Target, methylglyoxal synthase: MMDNGFITFTIGKQKNIALIAHDGKKRELIEWCAENQDILRNHFLCGTGTTARLIAEKTGLPVKGYNSGPLGGDQQIGAKIVEGVINFIIFFSDPLEAQPHDPDVKALLRIAQVYDIPIANNKATADFMIRSPLMNQEYEHKVINFKQKIIDRVNDSQLIK

Starting binder: PPLSPESLEAIRRFLRRFGLALPGEEPEEDPDQEPIEYEWTDRLIESLAINFVNSPYARAFPDYSREEILAIMREALEAIRRQ

The predicted pose of the binder on its target:
């Protein structure tokens, strides 16, 4: 293959922020959004329909609501990351009382690592991230060409070769 | 002077992200989107205008200052509110 395994990807000045919470953390996320609304108002915000609605009601900020779809919330968010629709993740996960319909933290962390996008999975990390000078700058980076890596692995696999 | 077709289309694309449309136009369906009913406050209008001017869609306004773009967006959003 002529591809070096990486592509250049740019996160714009306006971030495309997914706001996600397990059920037990939704109040904390909503409060965090209200506390940081002066920063968040500069960025595109999205979340699941219920989370998006509650944040919009509390803060008065515009928030795009996504349907969870038949595959569940974590897979819907993962798909939007792959599509380049989401490039910044605030995910208040509940390690103690996660519900069966709650997004899978490990799956989202894995996808964020593959696409090298910022992700906070607790309030403290979100606080550090939201105050970064990079929030108002483009961020250019090299991202693994995931489609090509899968093709290369299939071609090199003992199971197929 | 009236907005260029490019500038007007940028506003439409921006509004579509939020399930909104210009007055007299119908929102386009987005199968991934769950519609949110907004309380149309002055705060929402200002927040949407700020979001637009900071978005890539504002590049369709190369001959306008930030304040001019904000004013255009406030007027468009106010017209949606009155609808």

All structures and binding effects described here were computed, and none was measured.

The first mutant was S47G, in the binder's second helix, where the serine hydrogen-bonded to target R41. The swap was expected to hurt badly. Glycine only grazed target R41 and P62, although binder D32 gained a backbone hydrogen bond to target Q76. Glycine's tendency to loosen helices may have contributed, but the cause was uncertain.

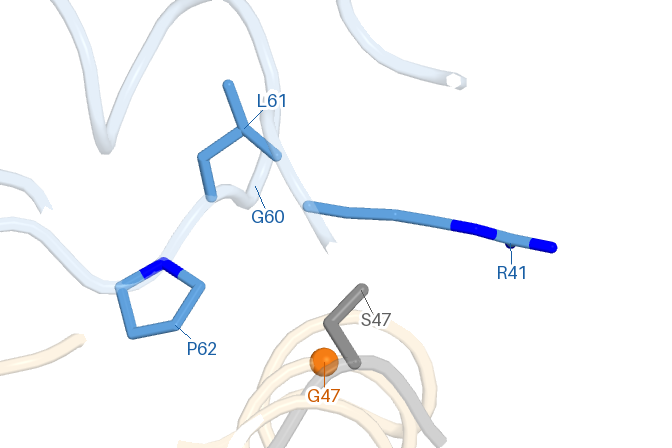
S47G near target R41 and P62, with the old side chain in gray, the new one in orange and target residues in blue. In every panel, a dashed line is a polar contact in that particular model; a bond that most other predictions lack is treated as absent in the text.

R43L, in the same helix, replaced an arginine that hydrogen-bonded to target Q37 and the backbone of target T59. No real change was expected, and the starting design stayed. Leucine made only faint contact with target R41, T59 and G60, suggesting that the arginine's bonds were worth little overall.

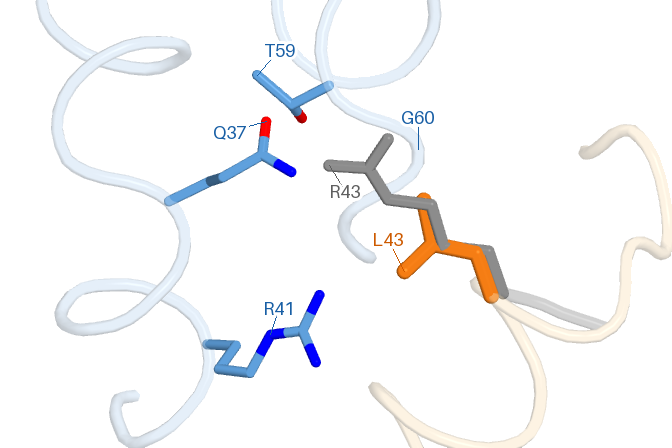
R43L with target Q37, R41, T59 and G60.

Binder Y38, a loop residue hydrogen-bonded to the backbone of target V63, was changed in Y38D. This was expected to hurt severely. The mutant could not be placed reliably on the target. Aspartate is much shorter and charged, and probably could not fill the ring's space.

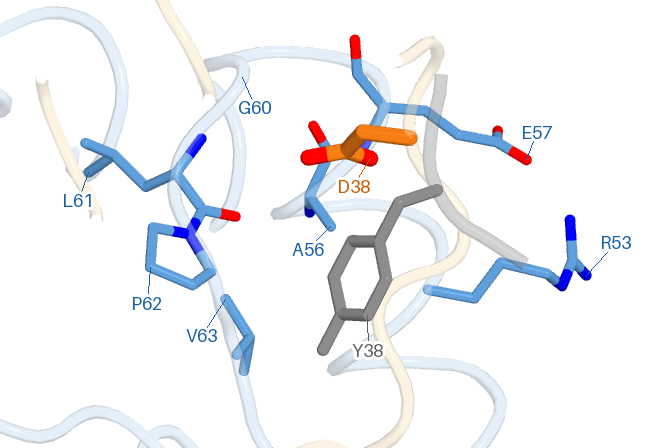
Y38D laid onto the earlier design's pose, near target P62 and V63.

N51S shortened a second-helix residue that hydrogen-bonded to target Q14, through both backbone and side chain, and to the backbone of target H43. Predicted binding held level, and the swap was not kept. Serine preserved the bonds to Q14 but lost the one to H43, which therefore seemed dispensable.

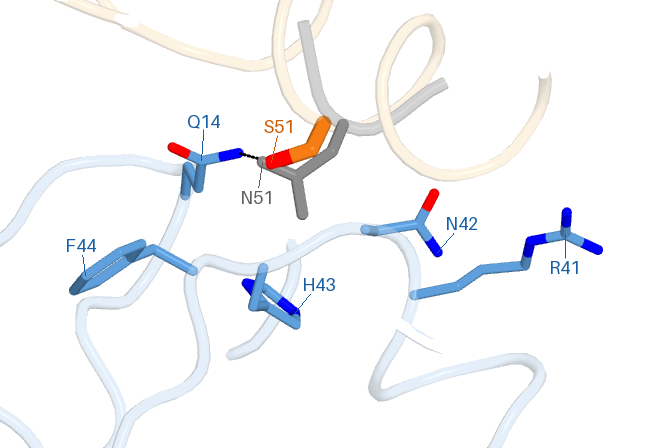
N51S with target Q14, N42 and H43.

In the binder's loop, E34 lay against target G49 and shared a backbone hydrogen bond with target G65. The mutant E34Q was expected to make little difference and was set aside. Glutamine kept both contacts and also touched target N67, while binder Y38 lost its bond to target V63. The negative charge apparently mattered little.

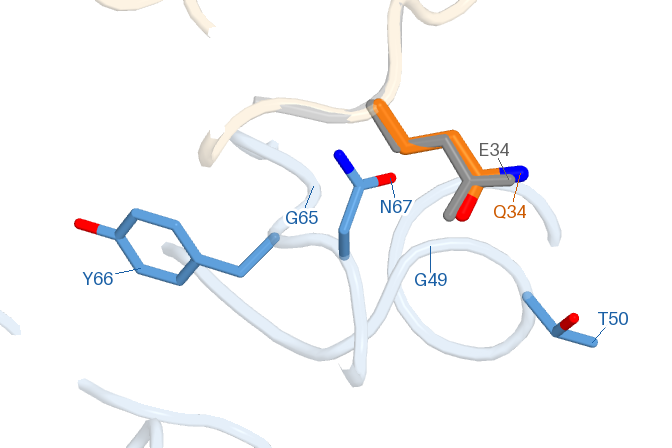
E34Q with target G49, G65 and N67.

D30E lengthened a loop residue that formed a salt bridge with target K64. It was expected to hurt a great deal. The binder adopted a different pose, in which the glutamate had no lasting contact with the target. The charge was unchanged, so the loop may have depended on aspartate's shorter geometry.

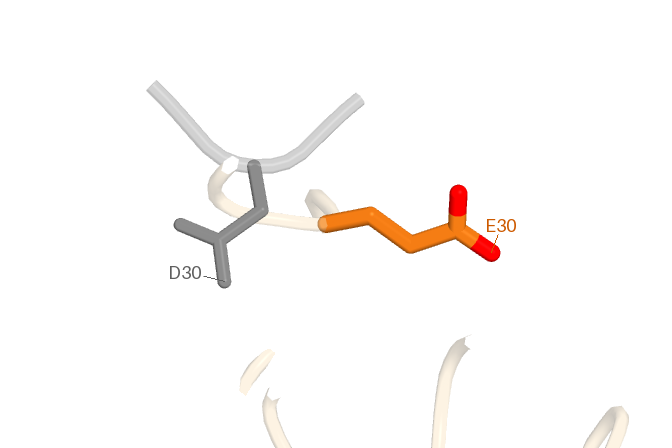
D30E, with the old binder laid onto the new pose and no target residue near enough to draw.

Next came S55L, in the loop after the second helix, where the serine only brushed target Q14. The swap was expected to do serious harm. No dependable pose emerged. Despite its slight contact, the small serine may have fitted a tight spot or helped the chain turn.

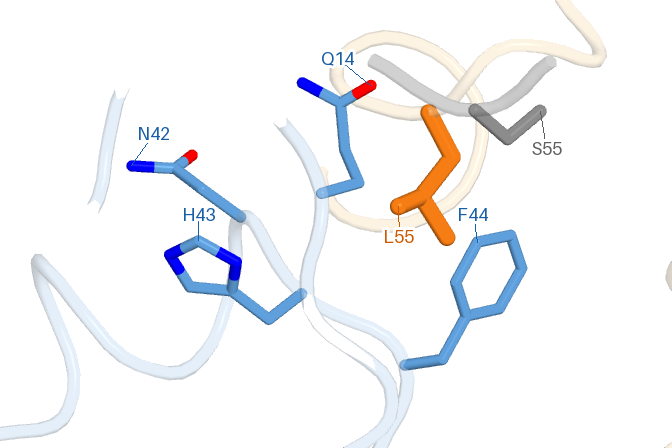
S55L near target Q14, N42 and F44.

S47V returned to the binder serine that hydrogen-bonded to target R41. This mutant was expected to hurt. Valine rested against target L61 and P62, and binder D32 again gained a backbone bond to target Q76. Valine branches close to the backbone, which suits helices poorly and may have crowded this site.

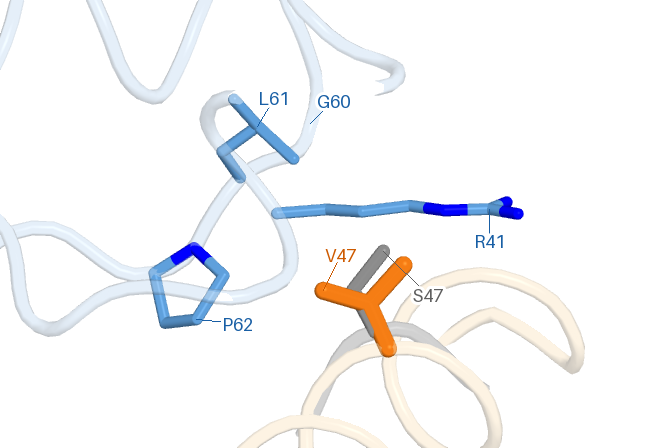
S47V with target R41, L61 and P62.

E34V put valine in place of the loop glutamate that contacted target G49 and G65. It was expected to help, and it became the best design so far. Valine retained the packing on G49 and the backbone bond to G65, and added contact with target N67. Glutamine had also removed the charge and reached N67 without benefit, so the gain more likely came from valine's nonpolar shape or its preference for an extended backbone, suited to pairing with the target's strand.

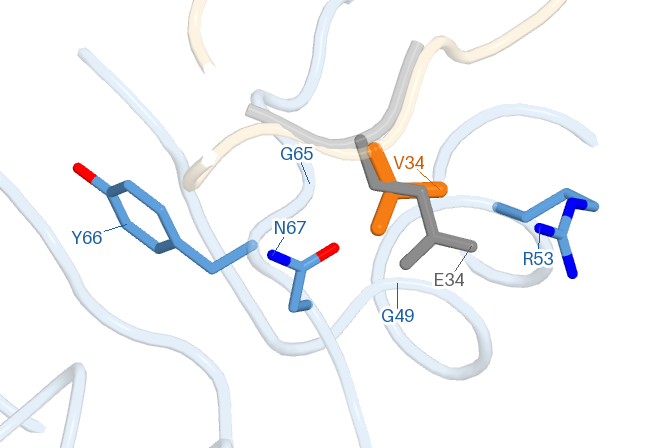
E34V with target G49, G65 and N67.

On that background, I36E changed a loop isoleucine that sat against target A52 and R53. The swap was expected to hurt heavily. Glutamate gave up this packing and hydrogen-bonded to the backbone of target G65. Binder V34 also lost contact with target G49, and binder Y38 lost its bond to target V63. Despite the nearby arginine, this spot seemed to need a hydrophobic group, whose removal unsettled the neighbors.

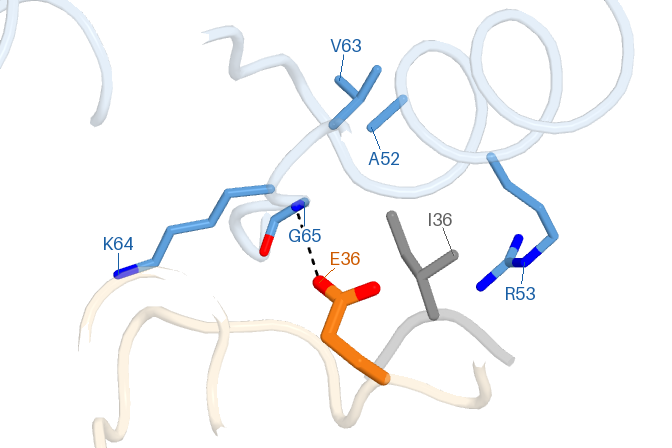
I36E with target A52, R53 and G65.

In the binder's first helix, R17 leaned on target F44. R17Q was expected to help and joined E34V in the best design so far. Glutamine still touched F44 and gained a hydrogen bond to target K64, plausibly because a neutral amide can accept a bond from a lysine that arginine would repel. Elsewhere, binder Y38 settled against target P62, while binder N54 met target Q14 and shifted its hydrogen bond from the side chain of target N42 to its backbone.

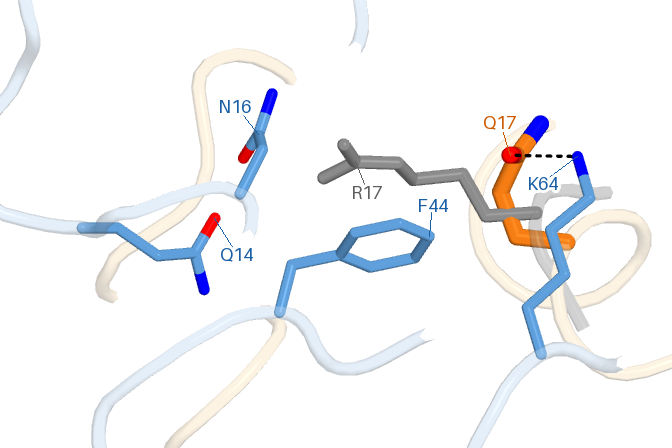
R17Q with target F44 and K64.

F18Y added a hydroxyl to the neighboring binder ring, which nestled against target F44, P62 and V63. The addition was expected to hurt. Tyrosine touched the same residues, but binder Q17 lost its bond to target K64. A polar tip was probably a poor match for this hydrophobic patch.

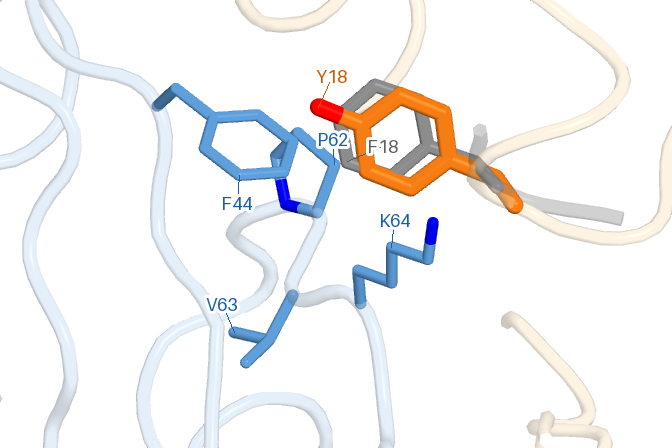
F18Y with target F44, P62, V63 and K64.

S47A removed the hydroxyl through which the binder serine bonded to target R41. Binding was expected to stay about the same, so serine remained. Alanine sat against target P62. The hydrogen bond thus appeared replaceable, and the earlier trouble with valine was more likely a matter of shape.

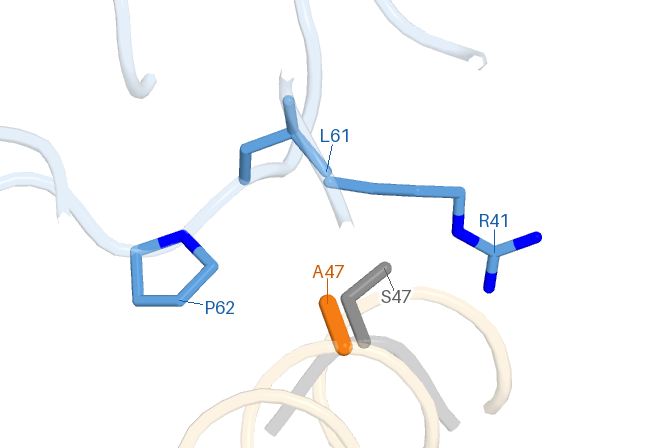
S47A with target R41, L61 and P62.

S55K placed a long, charged side chain where the binder serine lightly touched target Q14. This was expected to hurt sharply. Lysine lay along target Q14 and F44 and hydrogen-bonded to target N16, contacts that did not explain the loss. Together with leucine, it suggested that larger residues disturbed this part of the binder, whatever their polarity.

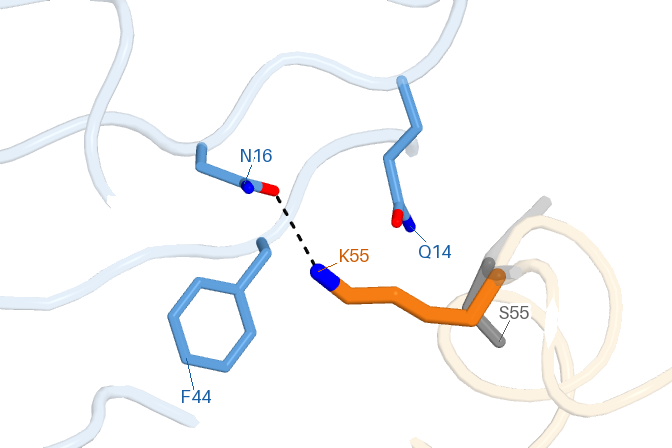
S55K with target Q14, N16 and F44.

The loop residue Q33, which rested on target K64, was replaced in Q33T. The swap was expected neither to help nor to hurt, and it was not carried forward. Threonine contacted target Y66 instead, and binder I50 came against target R41. One modest contact seemed to stand in for another.

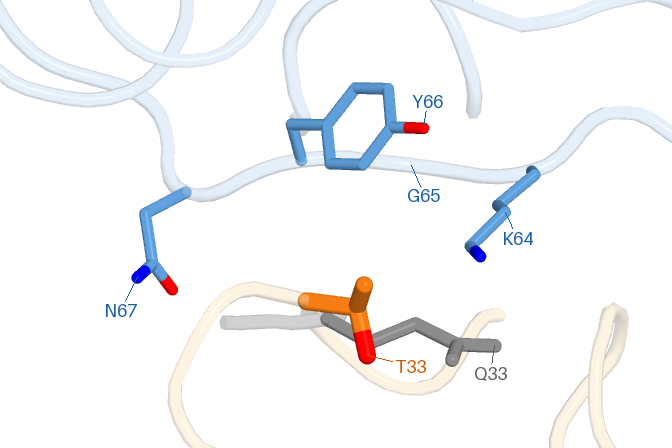
Q33T with target K64 and Y66.

D32Q altered a loop aspartate whose backbone hydrogen-bonded to target N67 and Q76. The expected effect was negligible, and aspartate stayed. Glutamine lost the bond to Q76 but kept the backbone pairing with N67, which needs no particular side chain and probably explained the tolerance.

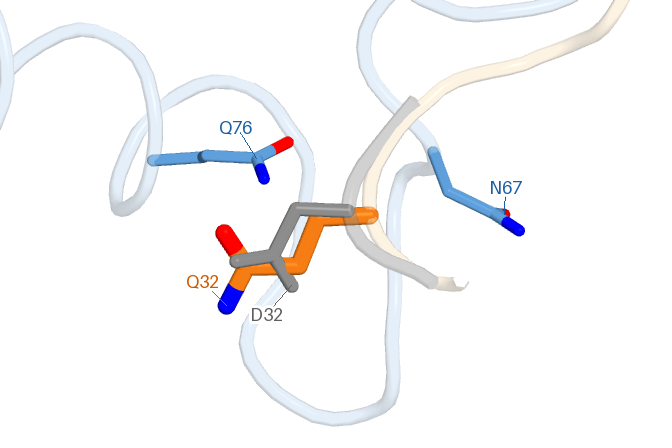
D32Q with target N67 and Q76.

S47G was then tried on the binder carrying R17Q+E34V, where the serine still bonded to target R41. This time no appreciable change was expected, and the swap was not adopted. Glycine again only skimmed target R41 and P62, while binder Q17 lost contact with target F44 and binder Y38 with target P62. The contacts did not explain the contrast with the first attempt. Perhaps the improved interface could absorb a more flexible helix.

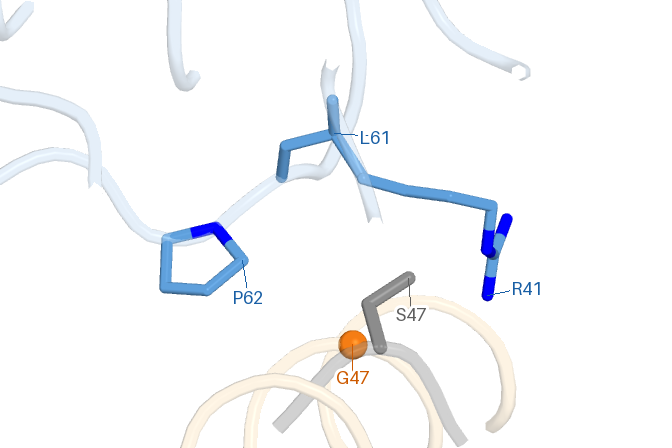
S47G with target R41, L61 and P62.

The best design overall carried R17Q+E34V. It had a confidently modelled interface and was expected to bind better than the starting design.

Final binder: PPLSPESLEAIRRFLRQFGLALPGEEPEEDPDQVPIEYEWTDRLIESLAINFVNSPYARAFPDYSREEILAIMREALEAIRRQ

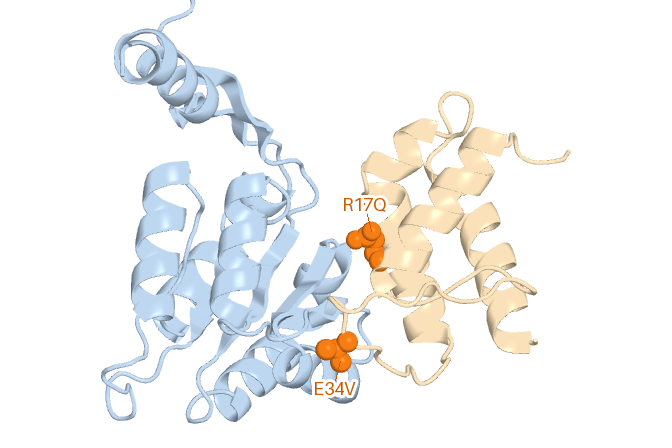
The final complex, with the target in pale blue, the binder in pale orange and the side chains changed by R17Q+E34V as orange spheres.

The predictions favored a binder that covered the target's hydrophobic patch at F44, P62 and V63 and ran a loop alongside target K64 to N67. On the binder, that meant phenylalanine rather than tyrosine at 18 and a neutral hydrogen-bond acceptor at 17, facing target K64. In the loop, they favored valine at 34 with its backbone paired to target G65, hydrophobic isoleucine at 36 against target A52 and R53, and tyrosine at 38 beside target P62 and V63.

In the second helix, binder L48 touched target P62, and N51 and N54 bonded to the target around Q14, N42 and H43, though L48 and N54 were never varied. Binder positions 32, 33, 43 and 51 each tolerated the one swap tried. Position 47 did best with serine or alanine, since valine was disfavored and glycine depended on the background. The predictions argued against acidic residues at binder positions 36 and 38, larger side chains at 55, and lengthening D30, although its salt bridge was no longer seen in the final design.